User: Which surface of the target does this minibinder cover? The target is a Rieske domain-containing protein from Sphingomonadales, and the binder has 92 residues.

Target: MTNKPEDECVQTLCKVEDVPADEPLRVVLADDHAVSVYRWEGQFYCTDDLCSHGEASLSEGYLEGGQIFCPYHMGSFCISTGEPRAAPCSEPIRAYAVTERAGELLIER

Starting binder: NFLSKKEMEKIFKLPKIKKNLKYFEEFEKEIANSKAPKEERAEMFANFQRLARKIGKLIVKASSLSEEQMEENLERIMKFYAKKFGLEEYLQ

Predicted starting complex, target first:
Amino acid sequence: MTNKPEDECVQTLCKVEDVPADEPLRVVLADDHAVSVYRWEGQFYCTDDLCSHGEASLSEGYLEGGQIFCPYHMGSFCISTGEPRAAPCSEPIRAYAVTERAGELLIER
Amino acid sequence: NFLSKKEMEKIFKLPKIKKNLKYFEEFEKEIANSKAPKEERAEMFANFQRLARKIGKLIVKASSLSEEQMEENLERIMKFYAKKFGLEEYLQ
């Protein structure tokens, strides 16, 4: 008998093939929470979609150097940790662990 | 920078370009009206230039403009704003 509490927090994010190579993908989860999905150097990452500085959507921003740049004022966050990197962003956002299984991406909330 | 009027209208109606041009306009007003110290306004201007370059890449991808033509346009545009903001020494 195995009980894996982490599996109760795992949910399907999207198909691997749906993530563009050169821009983020916005995904709205079942509870209406929006996240932004990134493909970078052969790996996948996910953060909250809402920029902590303003009302901008990070999925409409620019992925460069392992950072997601908000299109409003060009502040940025590390896509693997959610930590702010470029001003005016100063409050971290949540980054989610992403796993790949059978052509789908899954996140742990 | 010779684009037909029809091509310009098509490009500027593209949702991603239209939204980012709105961000650019709002950011311009913010810098123009800022009473922050010069160092902080210089940081804003550096980010403003980065946004302009990203928009320029979107336009090149969607148009018949070459990267060289866009770079020339961006240089003129950034010189105009540097003078307007009193931040000429912070170009690039």
């Amino acid at each position: 008998m195995t009980n894996k509490p982490e599996d109760e927090c795992v949910q399907t994010l999207c198909k691997v093939e749906d993530v563009p190579a050169d821009e983020p993908l916005r995904v709205v989860l079942a509870d209406d929470h929006a996240v932004s999905v990134y493909r970078w150097e052969g790996q996948f990452y996910c953060t909250d979609d809402l920029c902590s500085h303003g009302e901008a959507s990070l999925s409409e921003g620019y992925l460069e150097g392992g950072q997601i740049f908000c299109p409003y004022h060009m502040g940025s966050f590390c896509i693997s940790t959610g930590e702010p990197r470029a001003a005016p962003c100063s409050e971290p956002i949540r980054a989610y662990a992403v796993t790949e299984r059978a052509g789908e991406l899954l996140i742990e909330r | 920078n010779f684009l037909s009027k029809k091509e310009m209208e098509k490009i500027f109606k593209l949702p991603k370009i239209k939204k980012n041009l709105k961000y650019f306009e709002e950011f311009e007003k913010e810098i123009a009206n800022s009473k922050a110290p010069k160092e902080e306004r210089a940081e804003m201007f550096a980010n403003f230039q980065r946004l302009a370059r990203k928009i320029g890449k979107l336009i090149v991808k969607a148009s018949s403009l070459s990267e060289e033509q866009m770079e020339e346009n961006l240089e003129r545009i950034m010189k105009f704003y540097a003078k307007k903001f009193g931040l000429e020494e912070y170009l690039q």

Advisor: It covers the target's loop residues Pro71, Tyr72, His73 and Ala87, the strand residues Tyr62, Phe69 and Met74, and the acidic Glu23, Glu60 and Glu64. The binder meets them with helices 2 and 3. All structures and binding effects here are computed, not measured.

User: Taking the starting binder as the baseline, what does E30W+L51R do?

Advisor: Predicted binding is greatly reduced. In the baseline, binder Glu30 on helix 2 hydrogen-bonds to target His73, and binder Leu51 on helix 3 rests against target Met74. The mutant cannot be placed reliably. Losing the hydrogen bond or putting a charge beside methionine could each be responsible.

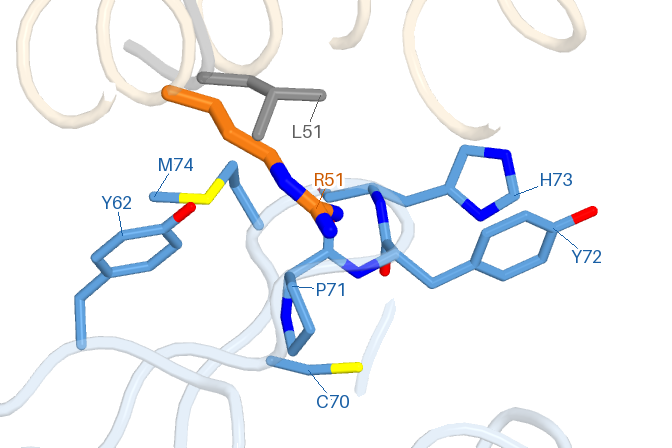
L51R overlaid on the baseline pose near target Tyr62 and Met74, with the old side chain gray, the new one orange and target residues blue. The close-ups each come from a single predicted structure, whose polar contacts are dashed; the discussion ignores those that don't recur across predictions.

User: What about N47G+L51K?

Advisor: This design is far less likely to bind, by the model, and has no dependable bound arrangement. Binder Asn47 on helix 3 normally hydrogen-bonds to the target backbone at His73 and Ala87. Glycine has no side chain to do that, while lysine replaces the nonpolar leucine beside target Met74. Either could hurt.

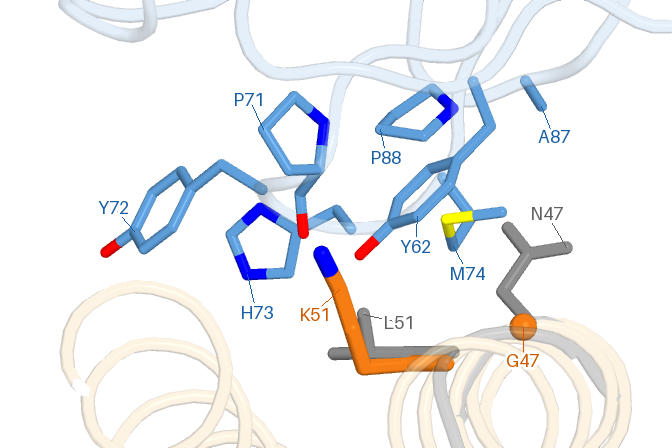
N47G+L51K overlaid on the baseline pose, with target His73, Met74 and Ala87.

User: How does N20V+I55Y fare?

Advisor: It is predicted to diminish binding sharply. Binder Asn20 on helix 2 hydrogen-bonds to target Tyr62, which binder Ile55 on helix 3 only grazes. Valine cannot make that bond, and the added tyrosine might crowd the site, but the new complex is too uncertain to tell.

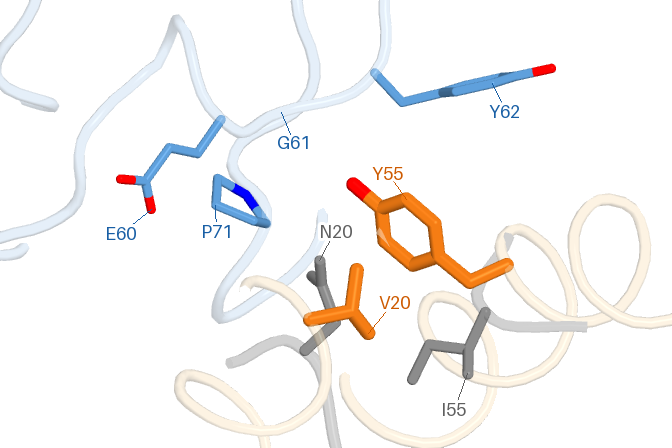
N20V+I55Y with target Glu60, Gly61, Tyr62 and Pro71.

User: And K57R alone?

Advisor: It is computed to be strongly unfavorable, leaving no trustworthy placement. Binder Lys57 on helix 3 has no consistent target contact in this baseline, and arginine keeps its charge, so the contacts do not explain the loss.

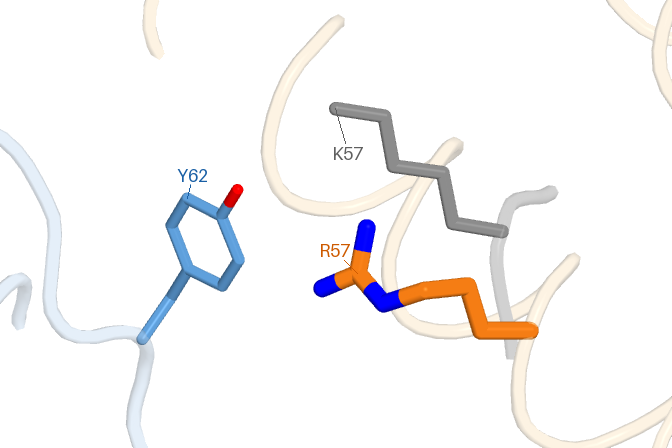
K57R with target Tyr62.

User: What happens with Y23M+E30Q?

Advisor: Predicted binding is much reduced, and the binder's position becomes uncertain. On helix 2, binder Tyr23 normally lies against target Pro71 and Tyr72, while binder Glu30 meets target His73. The mutations remove an aromatic ring and a negative charge, either of which may matter to this loop.

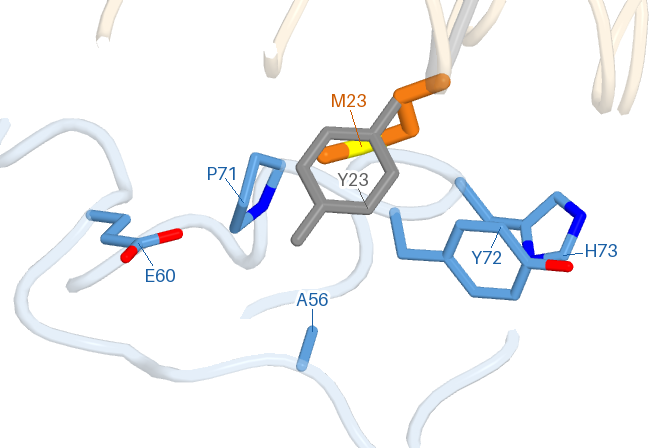
Y23M overlaid on the baseline pose, near target Pro71 and Tyr72.

User: How about E43D+I55T?

Advisor: By the model, this design is much less likely to bind. On helix 3, binder Glu43 only brushes target Ala87, as binder Ile55 does target Tyr62, which hardly explains why no reliable complex emerges. Aspartate and threonine suit helices less well, so the helix itself may suffer.

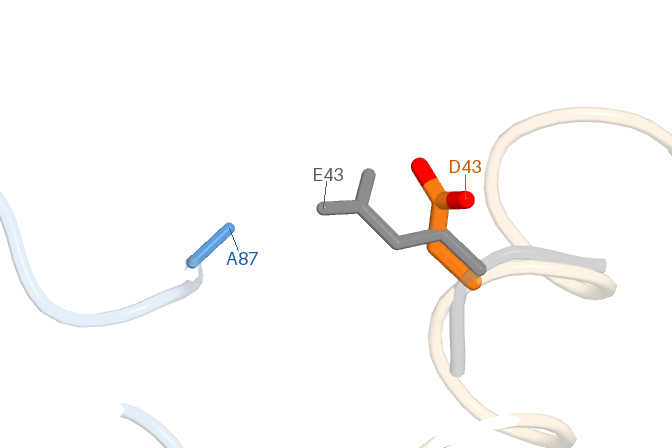
E43D overlaid on the baseline pose, beside target Ala87.

User: What does Y23T+L51P give?

Advisor: The pair is computed to be highly unfavorable, with no credible docking. Threonine offers much less surface than binder Tyr23 presents to target Pro71 and Tyr72. Proline replaces the binder leucine against target Met74 and may distort helix 3. Their effects cannot be separated.

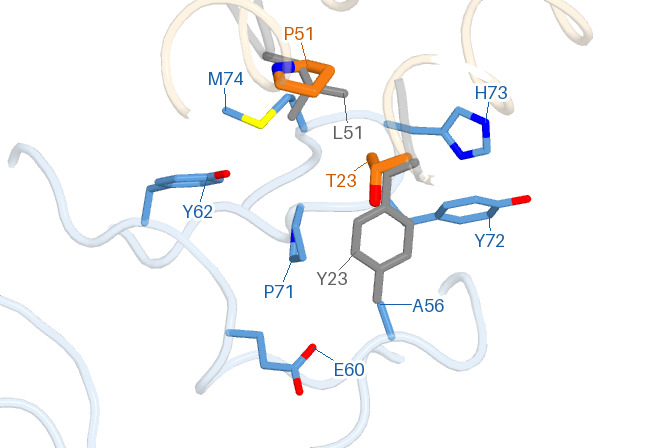
Y23T+L51P overlaid on the baseline pose, with target Pro71, Tyr72 and Met74.

User: And Q49D+K54F?

Advisor: This is predicted to boost binding, and it becomes the baseline. Both sites are on helix 3. Binder Lys54 lies against target Tyr62 and forms a salt bridge with target Glu64; phenylalanine gives up the bridge and covers target Gly61 and Tyr62. A flat ring plausibly suits the backbone that glycine leaves exposed. Binder position 49 has no persistent contact before or after, though its contribution cannot be excluded.

Elsewhere, binder Asn20 moves its hydrogen bond from target Tyr62 to the backbone of target Glu60. Binder Lys16 gains contact with that glutamate, and binder Arg50 with target Tyr62.

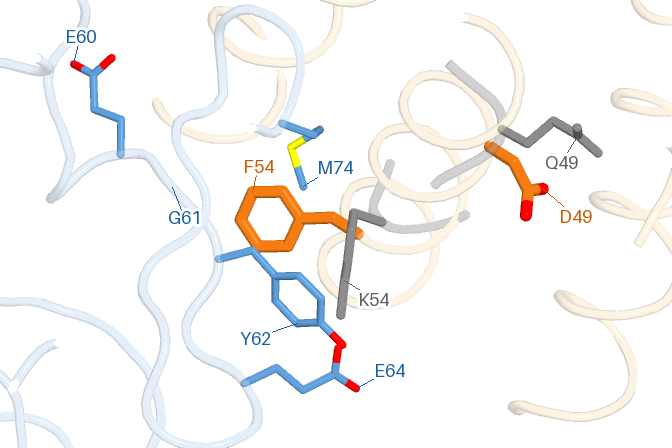
Q49D+K54F with target Gly61, Tyr62 and Glu64.

User: What does N47L do?

Advisor: Predicted binding is sharply reduced. Binder Leu47 still touches target Met74 but loses asparagine's hydrogen bonds to the target backbone at His73 and Ala87. Since the side chains are similar in size, the polar amide seems to be what counts. Binder Arg50 and Lys57 also lose interactions with target Tyr62, and gains at target Tyr72 evidently do not compensate.

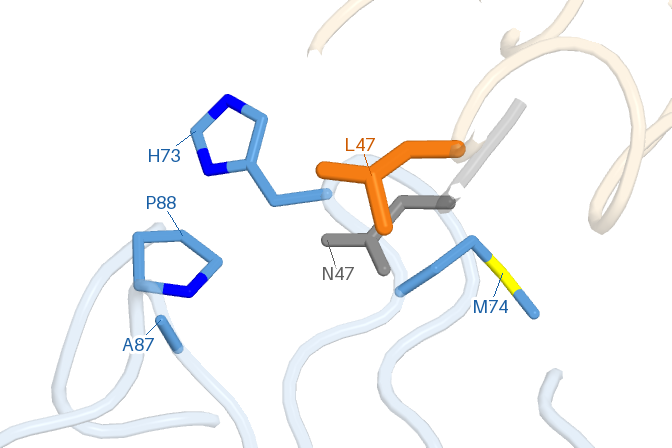
N47L with target His73, Met74 and Ala87.

User: How does Y23V+F54N compare with the baseline?

Advisor: It is less likely to bind, by the model. Binder Val23 keeps target Tyr72 but loses the tyrosine's contacts with target Ala56 and Pro71. Binder Asn54 keeps target Tyr62 but loses Gly61, and several contacts with target Glu60 disappear. Both smaller side chains cover less surface, a plausible reason.

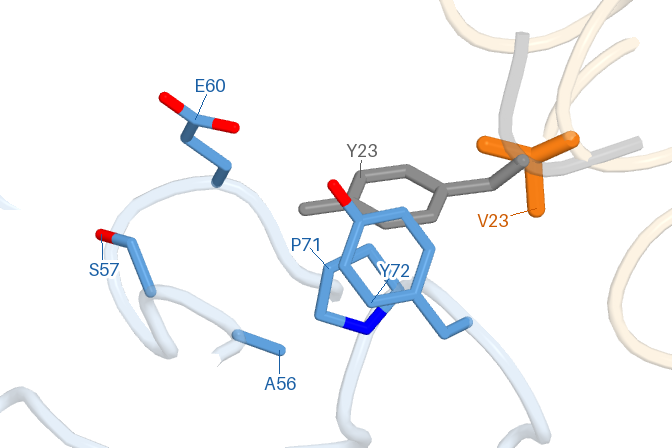
Y23V with target Ala56, Pro71 and Tyr72.

User: What about K57R on the current baseline?

Advisor: Predicted binding is improved, and the mutation is carried forward. Here binder Lys57 hydrogen-bonds to and rests on target Tyr62, whereas arginine only skims it, so the contacts do not account for the gain. The same mutation is strongly unfavorable in the starting binder, showing how much its effect depends on the surrounding sequence.

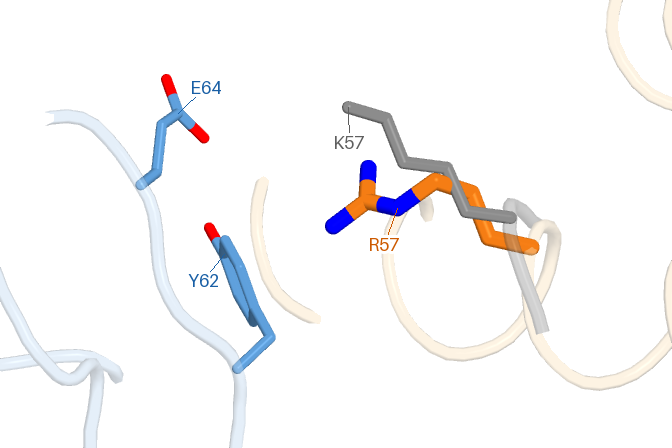
K57R with target Tyr62 and Glu64.

User: What comes of N47G+Q69K?

Advisor: It is predicted to diminish binding greatly. Binder Gly47 loses the hydrogen bonds to the target backbone and scarcely reaches target Met74. Binder position 69, on helix 4, has no lasting target contact either way. Losing Asn47 is the likelier cause, given N47L, though this pair does not isolate it.

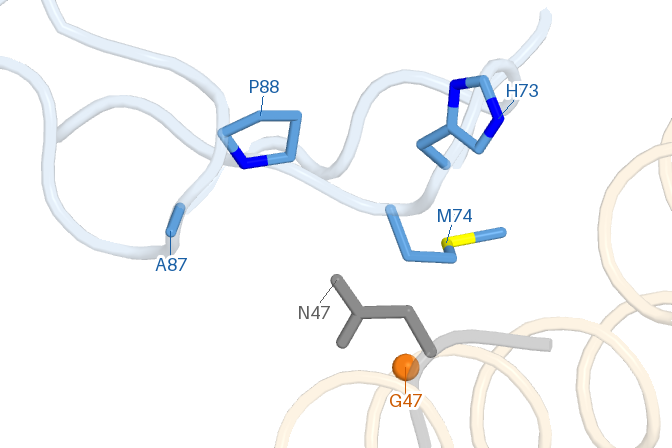
N47G with target His73, Met74 and Ala87.

User: And N47A+R50S?

Advisor: The model makes this design far less likely to bind and cannot place it with confidence. Alanine lacks the amide of binder Asn47. On the same helix, binder Arg50 spans target Tyr62, Phe69 and Met74 in the baseline, hydrogen-bonding to that tyrosine and pairing with target Glu64. Short, uncharged serine probably cannot replace it.

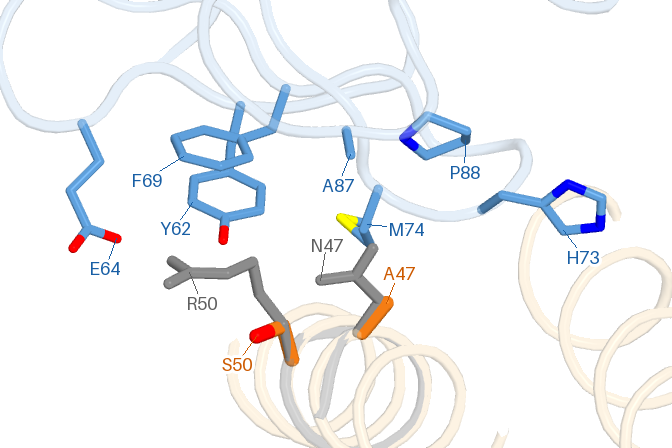
N47A+R50S overlaid on the baseline pose, with target Tyr62, Glu64, Phe69 and Met74.

User: What does I11V do?

Advisor: Predicted binding is essentially unchanged, so the baseline stays. Neither isoleucine nor valine at binder position 11, on helix 1, holds a target contact. The salt bridge from binder Lys19 to target Glu60 drops out without apparent cost.

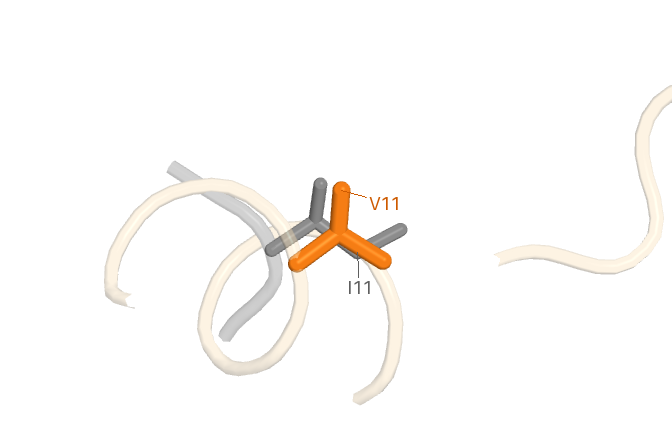
I11V, with no target residue close enough to draw.

User: How does F27W fare?

Advisor: It is computed to be very unfavorable. Binder Phe27 on helix 2 sits against target His73, and with tryptophan no reliable complex is found. Both are aromatic, so the larger ring may simply not fit.

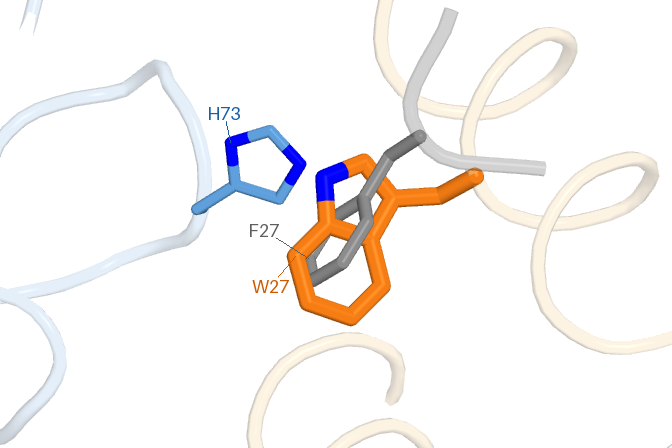
F27W with target His73.

User: And F54I?

Advisor: Predicted binding is greatly reduced, and the binder shifts on the target. Binder Phe54 contacts target Glu60, Gly61, Tyr62 and Met74 in this baseline; isoleucine keeps only the last two. Binder Lys16 and Lys19 lose their packing against target Glu60, and binder Asn20 returns to target Tyr62. Hydrophobicity alone seems insufficient here, with the ring's shape and reach probably mattering.

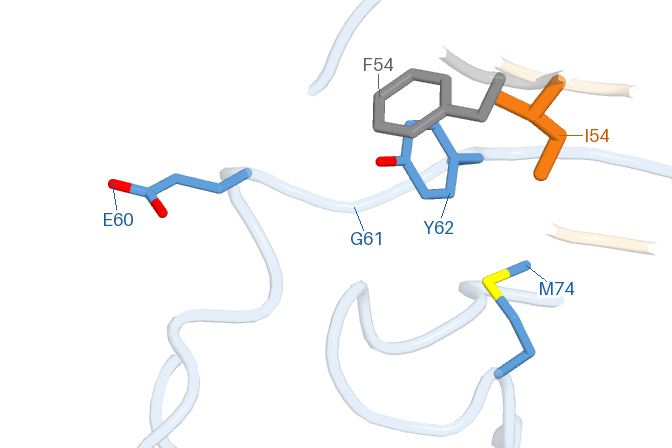
F54I with target Glu60, Gly61, Tyr62 and Met74.

User: What about N47S+R57H?

Advisor: This pair is predicted to diminish binding severely, and its bound geometry is unresolved. Serine is polar but may be too short to reach the target backbone as binder Asn47 does. Binder Arg57 has only a glancing contact with target Tyr62, yet that position is sensitive, so histidine may contribute too.

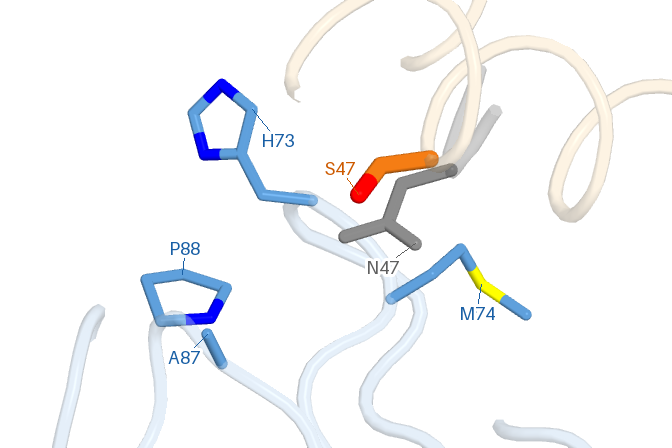
N47S with target His73, Met74 and Ala87.

User: What happens with I11V+N20L?

Advisor: The design is more likely to bind, by the model, and becomes the baseline. Binder Val11 still makes no regular contact, and since I11V alone is neutral, N20L probably drives the gain. Yet binder Leu20 trades the hydrogen bond to the backbone of target Glu60 for a light touch on target Pro71, and binder Tyr23 loses target Ala56. These contacts leave the improvement unexplained.

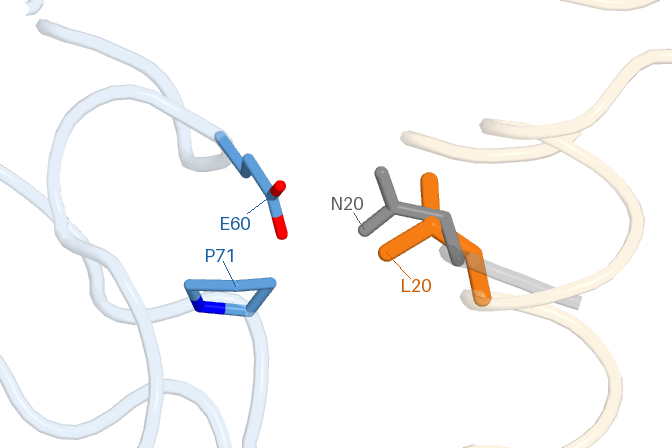
N20L with target Glu60 and Pro71.

User: How about K22S+N73I?

Advisor: It is computed to be favorable, and both mutations are kept. Binder positions 22, on helix 2, and 73, on helix 4, have no stable target contact before or after. Binder Glu26 gains a hydrogen bond to target Tyr72, which suggests an indirect adjustment, but neither mutation can be credited alone.

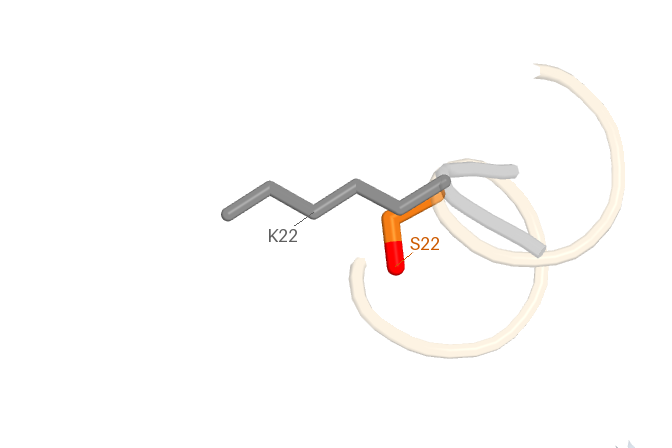
K22S, with no target residue close enough to draw.

User: Which design is best overall?

Advisor: The one carrying I11V+N20L+K22S+Q49D+K54F+K57R+N73I. Its predicted binding is greatly improved over the start, and its interface is modelled with confidence.

Final binder: NFLSKKEMEKVFKLPKIKKLLSYFEEFEKEIANSKAPKEERAEMFANFDRLARFIGRLIVKASSLSEEQMEEILERIMKFYAKKFGLEEYLQ

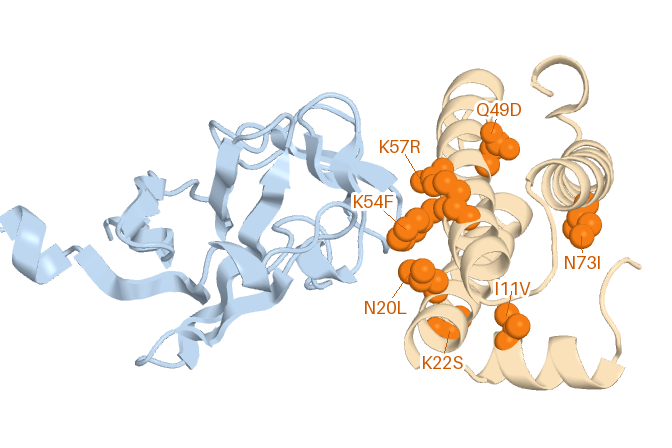
The final complex, with the target pale blue, the binder pale orange and side chains that differ from the start as orange spheres.

User: What does this target want from a binder?

Advisor: On binder helix 3, the predictions favor asparagine at 47, whose amide bonds to the target backbone at His73 and Ala87, and phenylalanine at 54, lying over target Gly61 and Tyr62. Between them, nonpolar binder Leu51 meets target Met74, and the long, positive binder Arg50 spans target Tyr62, Phe69 and Met74 while pairing with Glu64.

On helix 2, they favor the binder's aromatic Tyr23 against target Pro71 and Tyr72, and its Phe27 against target His73. Binder Glu26 and Glu30 hydrogen-bond to target Tyr72 and His73, respectively. Binder positions 23, 30, 50 and 51 change only in double mutants, so their individual needs are less certain. Binder Lys16, Lys19 and Lys61 complement target Glu23, Glu60 and Asp22, respectively, although these lysines and binder Glu26 are never varied.

The predictions disfavor replacing binder Asn47, enlarging Phe27 to tryptophan or swapping Phe54 for isoleucine and, more tentatively, putting a positive charge or proline at 51. They favor binder Leu20 and Arg57 for reasons the contacts do not reveal, and the arginine only once Q49D+K54F is in place.